An arginine projects from a helix of the target, a bacterial plasmid maintenance system killer family protein. Further along the chain, the site runs through a short stretch rich in threonine, isoleucine and leucine to a pair of prolines. The binder is a helical miniprotein of 76 residues.

Target sequence: MIKSFSSKRVKDIYNGINSRYSRSLPKELHNKAYRLLDQLNAITLIETLQIPPSNHLEKLRGNLKEFWSIRINKQWIIFKWNNGNAEEVDIIDYH

Starting binder sequence: QDPFEEYLRELLRELEELARRAEDDPEISARVNELRFILSQYLEDIREDGESPEEVVEVARKIAKAIKRERDRIDQ

The two are predicted to dock like this:
Amino acid sequence: MIKSFSSKRVKDIYNGINSRYSRSLPKELHNKAYRLLDQLNAITLIETLQIPPSNHLEKLRGNLKEFWSIRINKQWIIFKWNNGNAEEVDIIDYH
Amino acid sequence: QDPFEEYLRELLRELEELARRAEDDPEISARVNELRFILSQYLEDIREDGESPEEVVEVARKIAKAIKRERDRIDQ
Repeated sequence: MIKSFSSKRVKDIYNGINSRYSRSLPKELHNKAYRLLDQLNAITLIETLQIPPSNHLEKLRGNLKEFWSIRINKQWIIFKWNNGNAEEVDIIDYH
Repeated sequence: QDPFEEYLRELLRELEELARRAEDDPEISARVNELRFILSQYLEDIREDGESPEEVVEVARKIAKAIKRERDRIDQ
């Protein structure tokens, strides 16, 4: 279950709110972002996100070492995972 | 219809059967229901975004393996 978001961008996307924050993600990616967030909210086992492999589920390193990531396209959903819950969920750009 | 999509839908039906057989076992039910949800979302993805045949085969293989594992647990 998603317990918290760390940006209004990702929160508005998940709640289906059309705002200047949600529009900062390209509109063609909104459905994919929503489906991945819905998966993140619905599952309790992190390894389930390895399906499909194109999710590129990874545990991050360095300053984000407590975060996992899954891929939308050139953007990534990042989140902490604690006892079946996702926390501090955000969308960041990939470079 | 696309034969890859039809095979994934066949796997979804197997998961639905397992969910019914395991309704009295909350741990098996939870794992089976998560697999049902993920596969349903993937089917939506390929309808909207197109498919990679290599990825569809890999998804099908992972789901089929998970179905066999959960079926074995039910039969124990």

All structures and outcomes here are computed predictions, and none has been checked by experiment. Each mutant changes one binder residue and is compared with the parent, the best design up to that point.

## Mutant 1: position 41

The glutamine 41 to isoleucine variant is likely to bind about as well as the parent. Gln41, on the binder's second helix, lies against target Arg35 and Gln39, and isoleucine keeps those contacts. Nearby, target Thr48 trades a hydrogen bond with binder Glu34 for one with binder Arg31. In this setting, filling the space at 41 seems sufficient.

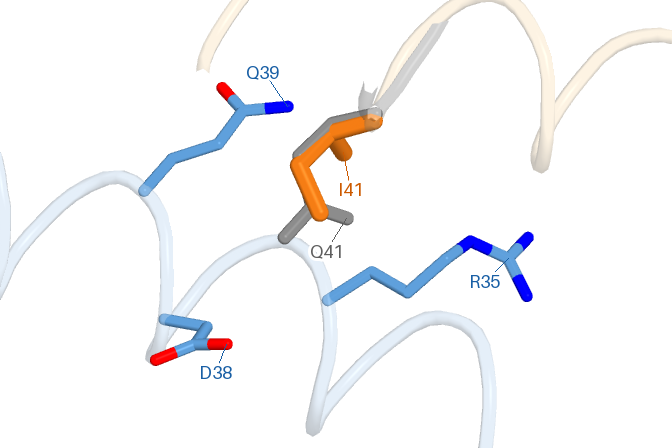
Glutamine 41 to isoleucine beside target Arg35, Asp38 and Gln39, with the old side chain gray, the new one orange and target residues blue. Here and below, any dashes link polar atoms that lie close in one sampled model; the text goes by what most predictions agree on, which may be fewer bonds.

## Mutant 2: position 58

Carrying glutamate 58 to proline, the design is probably a much weaker binder than the parent. Glu58 rests against target Pro53 from the binder's third helix, and the mutant cannot be placed reliably on the target. Proline lacks the backbone NH that a helix needs, so the cause may be a distorted helix more than a lost contact.

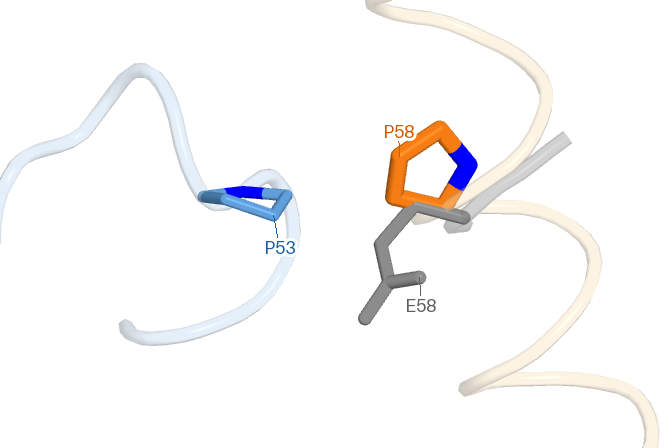
Glutamate 58 to proline, shown with target Pro53.

## Mutant 3: position 34

With glutamate 34 to tyrosine, predicted affinity falls sharply. From the second helix, Glu34 touches target Ile43 and Thr48 and hydrogen bonds to Thr44 and Thr48, including the Thr44 backbone. The mutant has no dependable binding mode. A bulky, neutral ring is presumably a poor substitute for a carboxylate among these hydrogen bond donors.

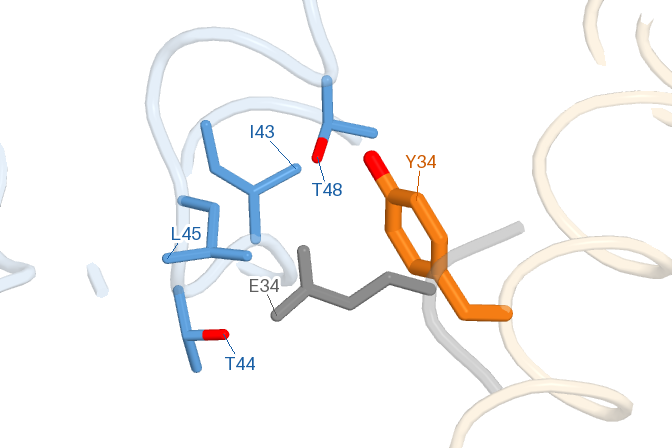
Glutamate 34 to tyrosine, shown with target Ile43, Thr44, Leu45 and Thr48.

## Mutant 4: position 55

Changing glutamate 55 to leucine is predicted to hurt binding. Glu55, on the third helix, lies against target Pro52 and Pro53 and hydrogen bonds to the side chain and backbone of Ser54. Leucine could cover the prolines but offers the serine no partner, which may be why the mutant's placement is uncertain.

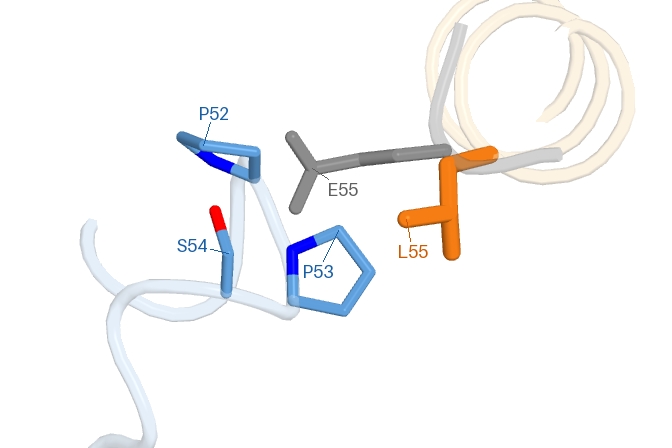
Glutamate 55 to leucine, shown with target Pro52, Pro53 and Ser54.

## Mutant 5: position 37

The phenylalanine 37 to proline variant is likely to bind far less avidly than the parent. The Phe37 ring covers target Asp38, Gln39 and Ala42, and no trustworthy complex emerges for the mutant. Proline both removes that broad surface and threatens the middle of the second helix, and the two effects cannot be separated here.

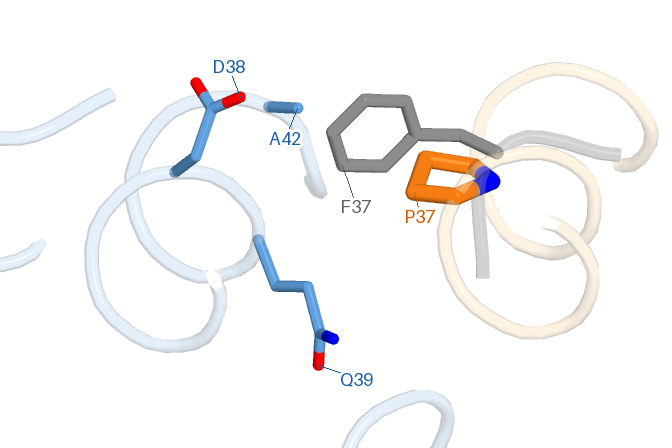
Phenylalanine 37 to proline, laid onto the parent's pose beside target Asp38, Gln39 and Ala42.

## Mutant 6: position 34

Carrying glutamate 34 to lysine, the design is probably a far weaker binder. The parent's hydrogen bonds to target Thr44 and Thr48 give way to an unresolved interface. Lysine reverses the charge and cannot accept a hydrogen bond from a backbone NH, which plausibly explains the loss.

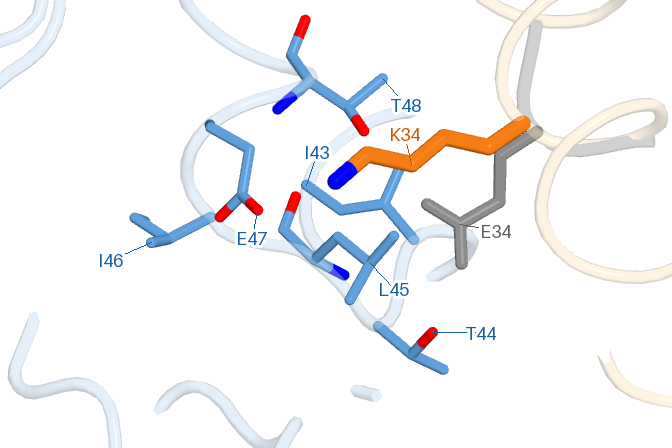
Glutamate 34 to lysine, laid onto the parent's pose beside the target stretch from Ile43 to Thr48.

## Mutant 7: position 34

With glutamate 34 to histidine, expected affinity drops, though less steeply than with tyrosine or lysine. Again the binder finds no well-defined position. Histidine can accept a hydrogen bond, but its uncharged ring probably cannot engage target Thr44 and Thr48 as the carboxylate does.

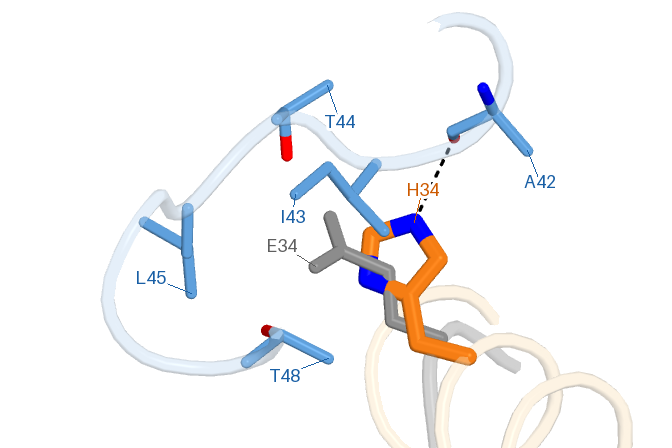
Glutamate 34 to histidine, shown with target Ala42, Ile43, Thr44, Leu45 and Thr48.

## Mutant 8: position 34

Changing glutamate 34 to aspartate is predicted to help binding greatly. Asp34 keeps the glutamate's contacts, fits against target Thr44 and adds a hydrogen bond to the backbone of target Leu45. Elsewhere, binder Ile63 reaches target Ile51, while binder Asp45 loses its salt bridge to target Lys32.

Taken together, the substitutions at 34 suggest that this spot prefers a carboxylate, and that the shorter side chain seats it better against the target backbone. This mutant becomes the parent.

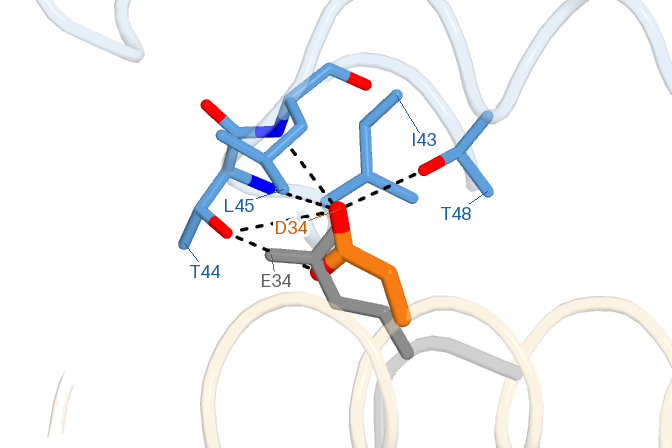
Glutamate 34 to aspartate, shown with target Ile43, Thr44, Leu45 and Thr48.

## Mutant 9: position 37

The phenylalanine 37 to tyrosine variant is likely to bind about as well as the parent. The ring still covers target Gln39 and Ala42, and now hydrogen bonds to target Asp38. Binder Gln41 gives up its own bond to that aspartate, so the gain may amount to an exchange of partners. Phe37 stays.

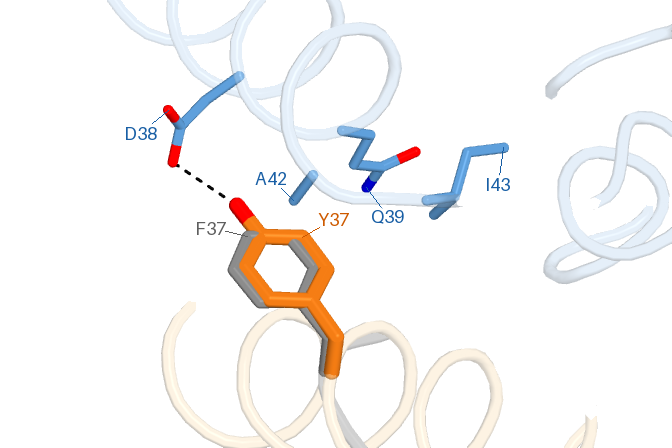
Phenylalanine 37 to tyrosine, shown with target Asp38, Gln39, Ala42 and Ile43.

## Mutant 10: position 41

Carrying glutamine 41 to isoleucine, now alongside Asp34, the design probably binds no differently from the parent. Isoleucine keeps contact with target Arg35 and Gln39 but forfeits the glutamine's hydrogen bonds to target Asp38 and Gln39. Binder Asp45 regains its salt bridge to target Lys32, perhaps offsetting the loss. The change is not kept.

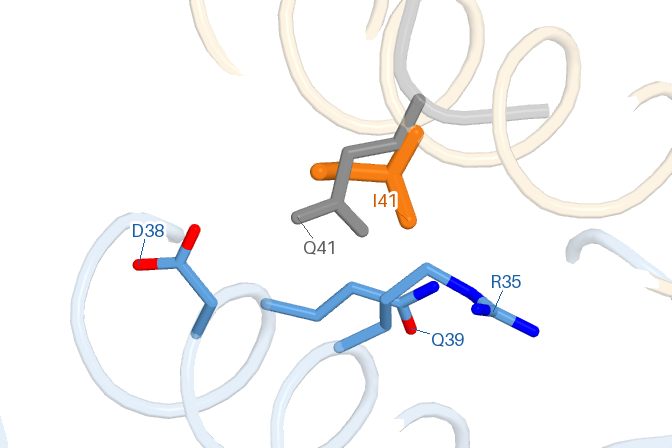
Glutamine 41 to isoleucine, shown with target Arg35, Asp38 and Gln39.

## Mutant 11: position 41

With glutamine 41 to tryptophan, predicted affinity is lower than the parent's. The indole lies against target Arg35, Asp38 and Gln39 and still hydrogen bonds to Asp38, but the bond to Gln39 disappears. Isoleucine loses that same bond without penalty in this parent, so the bulk of the ring is the likelier problem, although the contacts do not establish it.

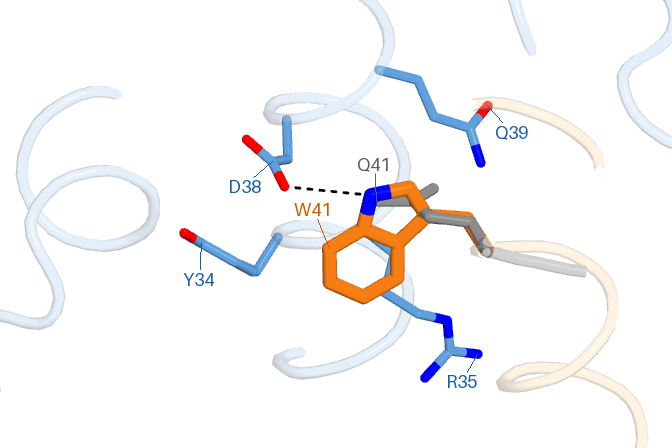
Glutamine 41 to tryptophan, shown with target Tyr34, Arg35, Asp38 and Gln39.

## Mutant 12: position 42

Changing tyrosine 42 to lysine is predicted to help binding substantially. Tyr42, on the second helix, leans on target Pro52. Lysine leaves that contact and sits near target Arg35, a pairing of like charges that cannot itself explain the gain.

The surroundings shift as well. Binder Glu51, in the loop before the third helix, forms a salt bridge with target Arg35, binder Gln41 hydrogen bonds to that arginine's backbone, and binder Ala30 meets target Leu45. Meanwhile binder Ile38 loses touch with target Ile43 and Ile51, and Asp34 no longer fits as closely against target Thr44. Removing the ring may let the binder settle into a better position overall. This mutant becomes the parent.

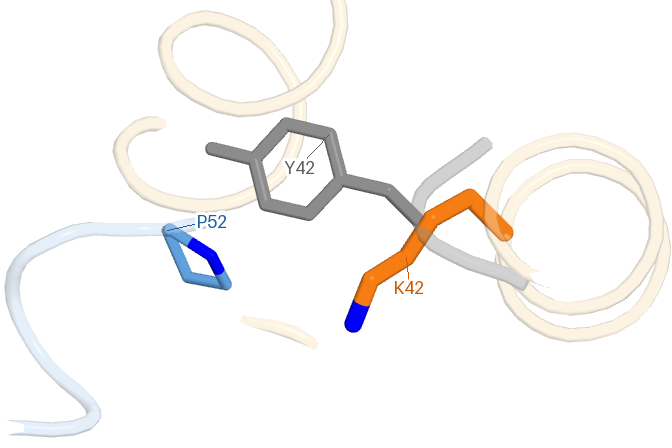
Tyrosine 42 to lysine, shown with target Pro52.

## Mutant 13: position 59

The valine 59 to alanine variant is likely to bind about as avidly as the parent. Val59, on the third helix, touches target Ile51 and Pro52, whereas alanine reaches only the proline. Binder Glu55 shifts from target Pro52 toward Ser54, and binder Lys42 is no longer close to target Arg35. The valine's extra bulk appears dispensable, but with no gain the parent stands.

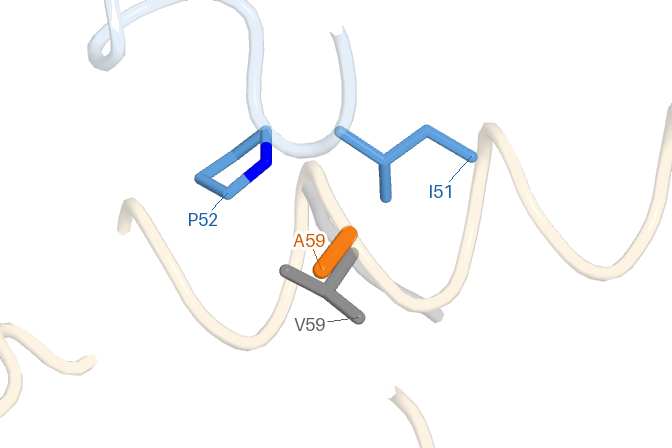
Valine 59 to alanine, shown with target Ile51 and Pro52.

## Mutant 14: position 38

Carrying isoleucine 38 to tyrosine, the design is probably a much weaker binder. Ile38 sits between target Gln39 and Thr48, in the middle of the second helix's binding face. The mutant yields no credible docked structure, suggesting that a long aromatic side chain does not fit there.

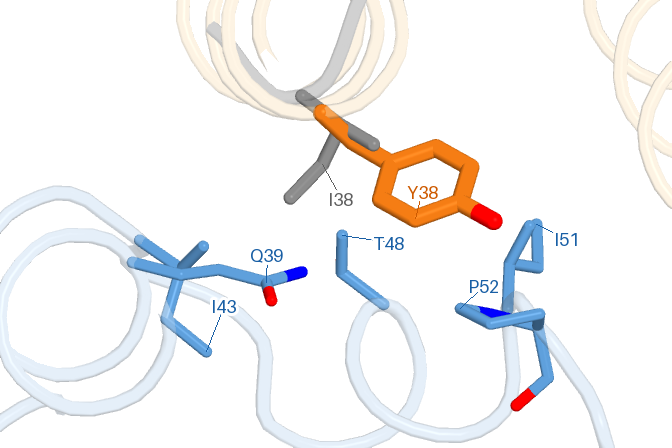
Isoleucine 38 to tyrosine, shown with target Gln39, Ile43, Thr48, Ile51 and Pro52.

## Mutant 15: position 44

With glutamate 44 to arginine, predicted affinity is essentially retained. Glu44, on the second helix, has no persistent target contact in this parent, and arginine only grazes target Asp38. The salt bridge from binder Asp45 to target Arg35 is replaced by one from binder Glu48. The position seems peripheral enough to tolerate either charge, and Glu44 stays.

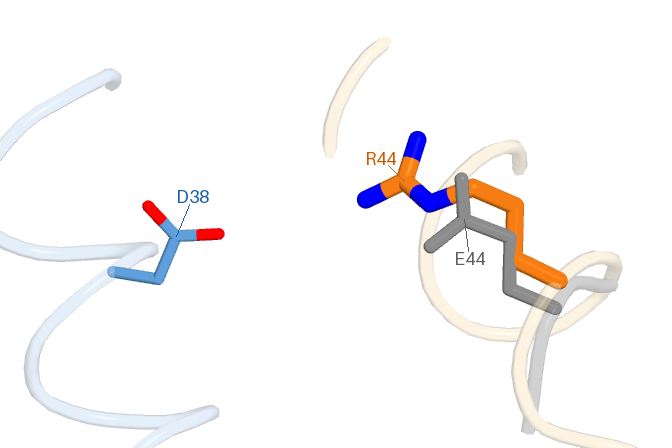
Glutamate 44 to arginine, shown with target Asp38.

## Mutant 16: position 41

Changing glutamine 41 to isoleucine, this time alongside both Asp34 and Lys42, is predicted to hurt binding severely. In this parent, Gln41 lies against target Arg35 and hydrogen bonds to its backbone and to target Gln39. Isoleucine can make neither bond and only brushes target Asp38 and Gln39. Binder Glu55 also loses its salt bridge to target Lys32 and its hydrogen bond to target Ser54.

The same change is neutral in the earlier parents, where isoleucine keeps contact with Arg35. The arrangement that comes with Lys42 therefore appears to depend on the glutamine, which stays.

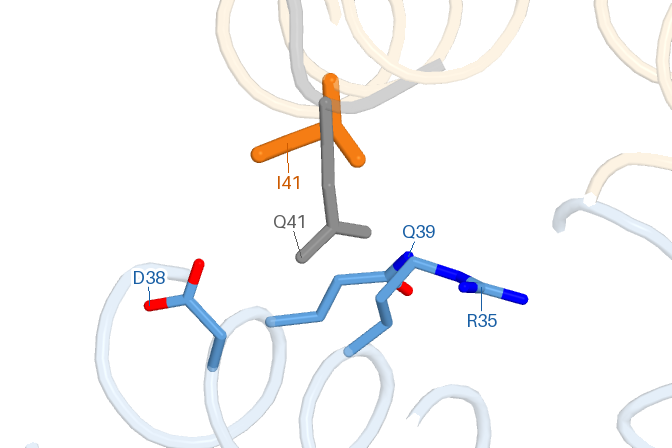
Glutamine 41 to isoleucine, shown with target Arg35, Asp38 and Gln39.

## The resulting design

The best design is mutant 12, which carries glutamate 34 to aspartate and tyrosine 42 to lysine. Its interface is modelled with confidence, and it is predicted to bind far better than the starting design.

Final binder sequence: QDPFEEYLRELLRELEELARRAEDDPEISARVNDLRFILSQKLEDIREDGESPEEVVEVARKIAKAIKRERDRIDQ

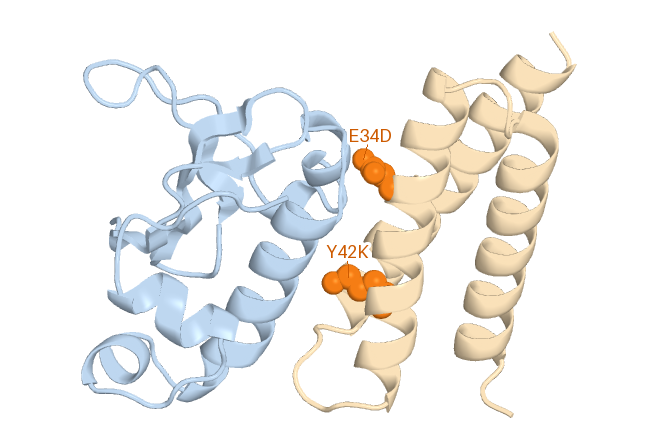
The whole final complex, with the target pale blue, the binder pale orange and the side chains that differ from the start as orange spheres.

## What the target wants

The predictions favor a short carboxylate at binder position 34, bonded to the backbone of target Thr44 and Leu45 and to the threonine side chains at 44 and 48. Beside it they favor an aromatic ring at 37, over target Gln39 and Ala42, and a compact hydrophobic residue such as isoleucine at 38. Lysine is preferred to tyrosine at 42, and with it position 41 needs glutamine's hydrogen bonds. In that arrangement, binder Asp45 and Glu51 pair with target Arg35.

On the third helix, the predictions favor glutamate at 55, within reach of target Ser54 and Lys32, while binder Glu58, Val59 and Lys62 cover the target's Ile51, Pro52 and Pro53. Position 59 tolerates alanine, and position 44 accepts either charge.

They disfavor proline in the binding helices, rings or a positive charge at 34, large aromatics at 38 and 41, and leucine at 55. A change that is neutral in one parent deserves a fresh test once a neighboring residue changes.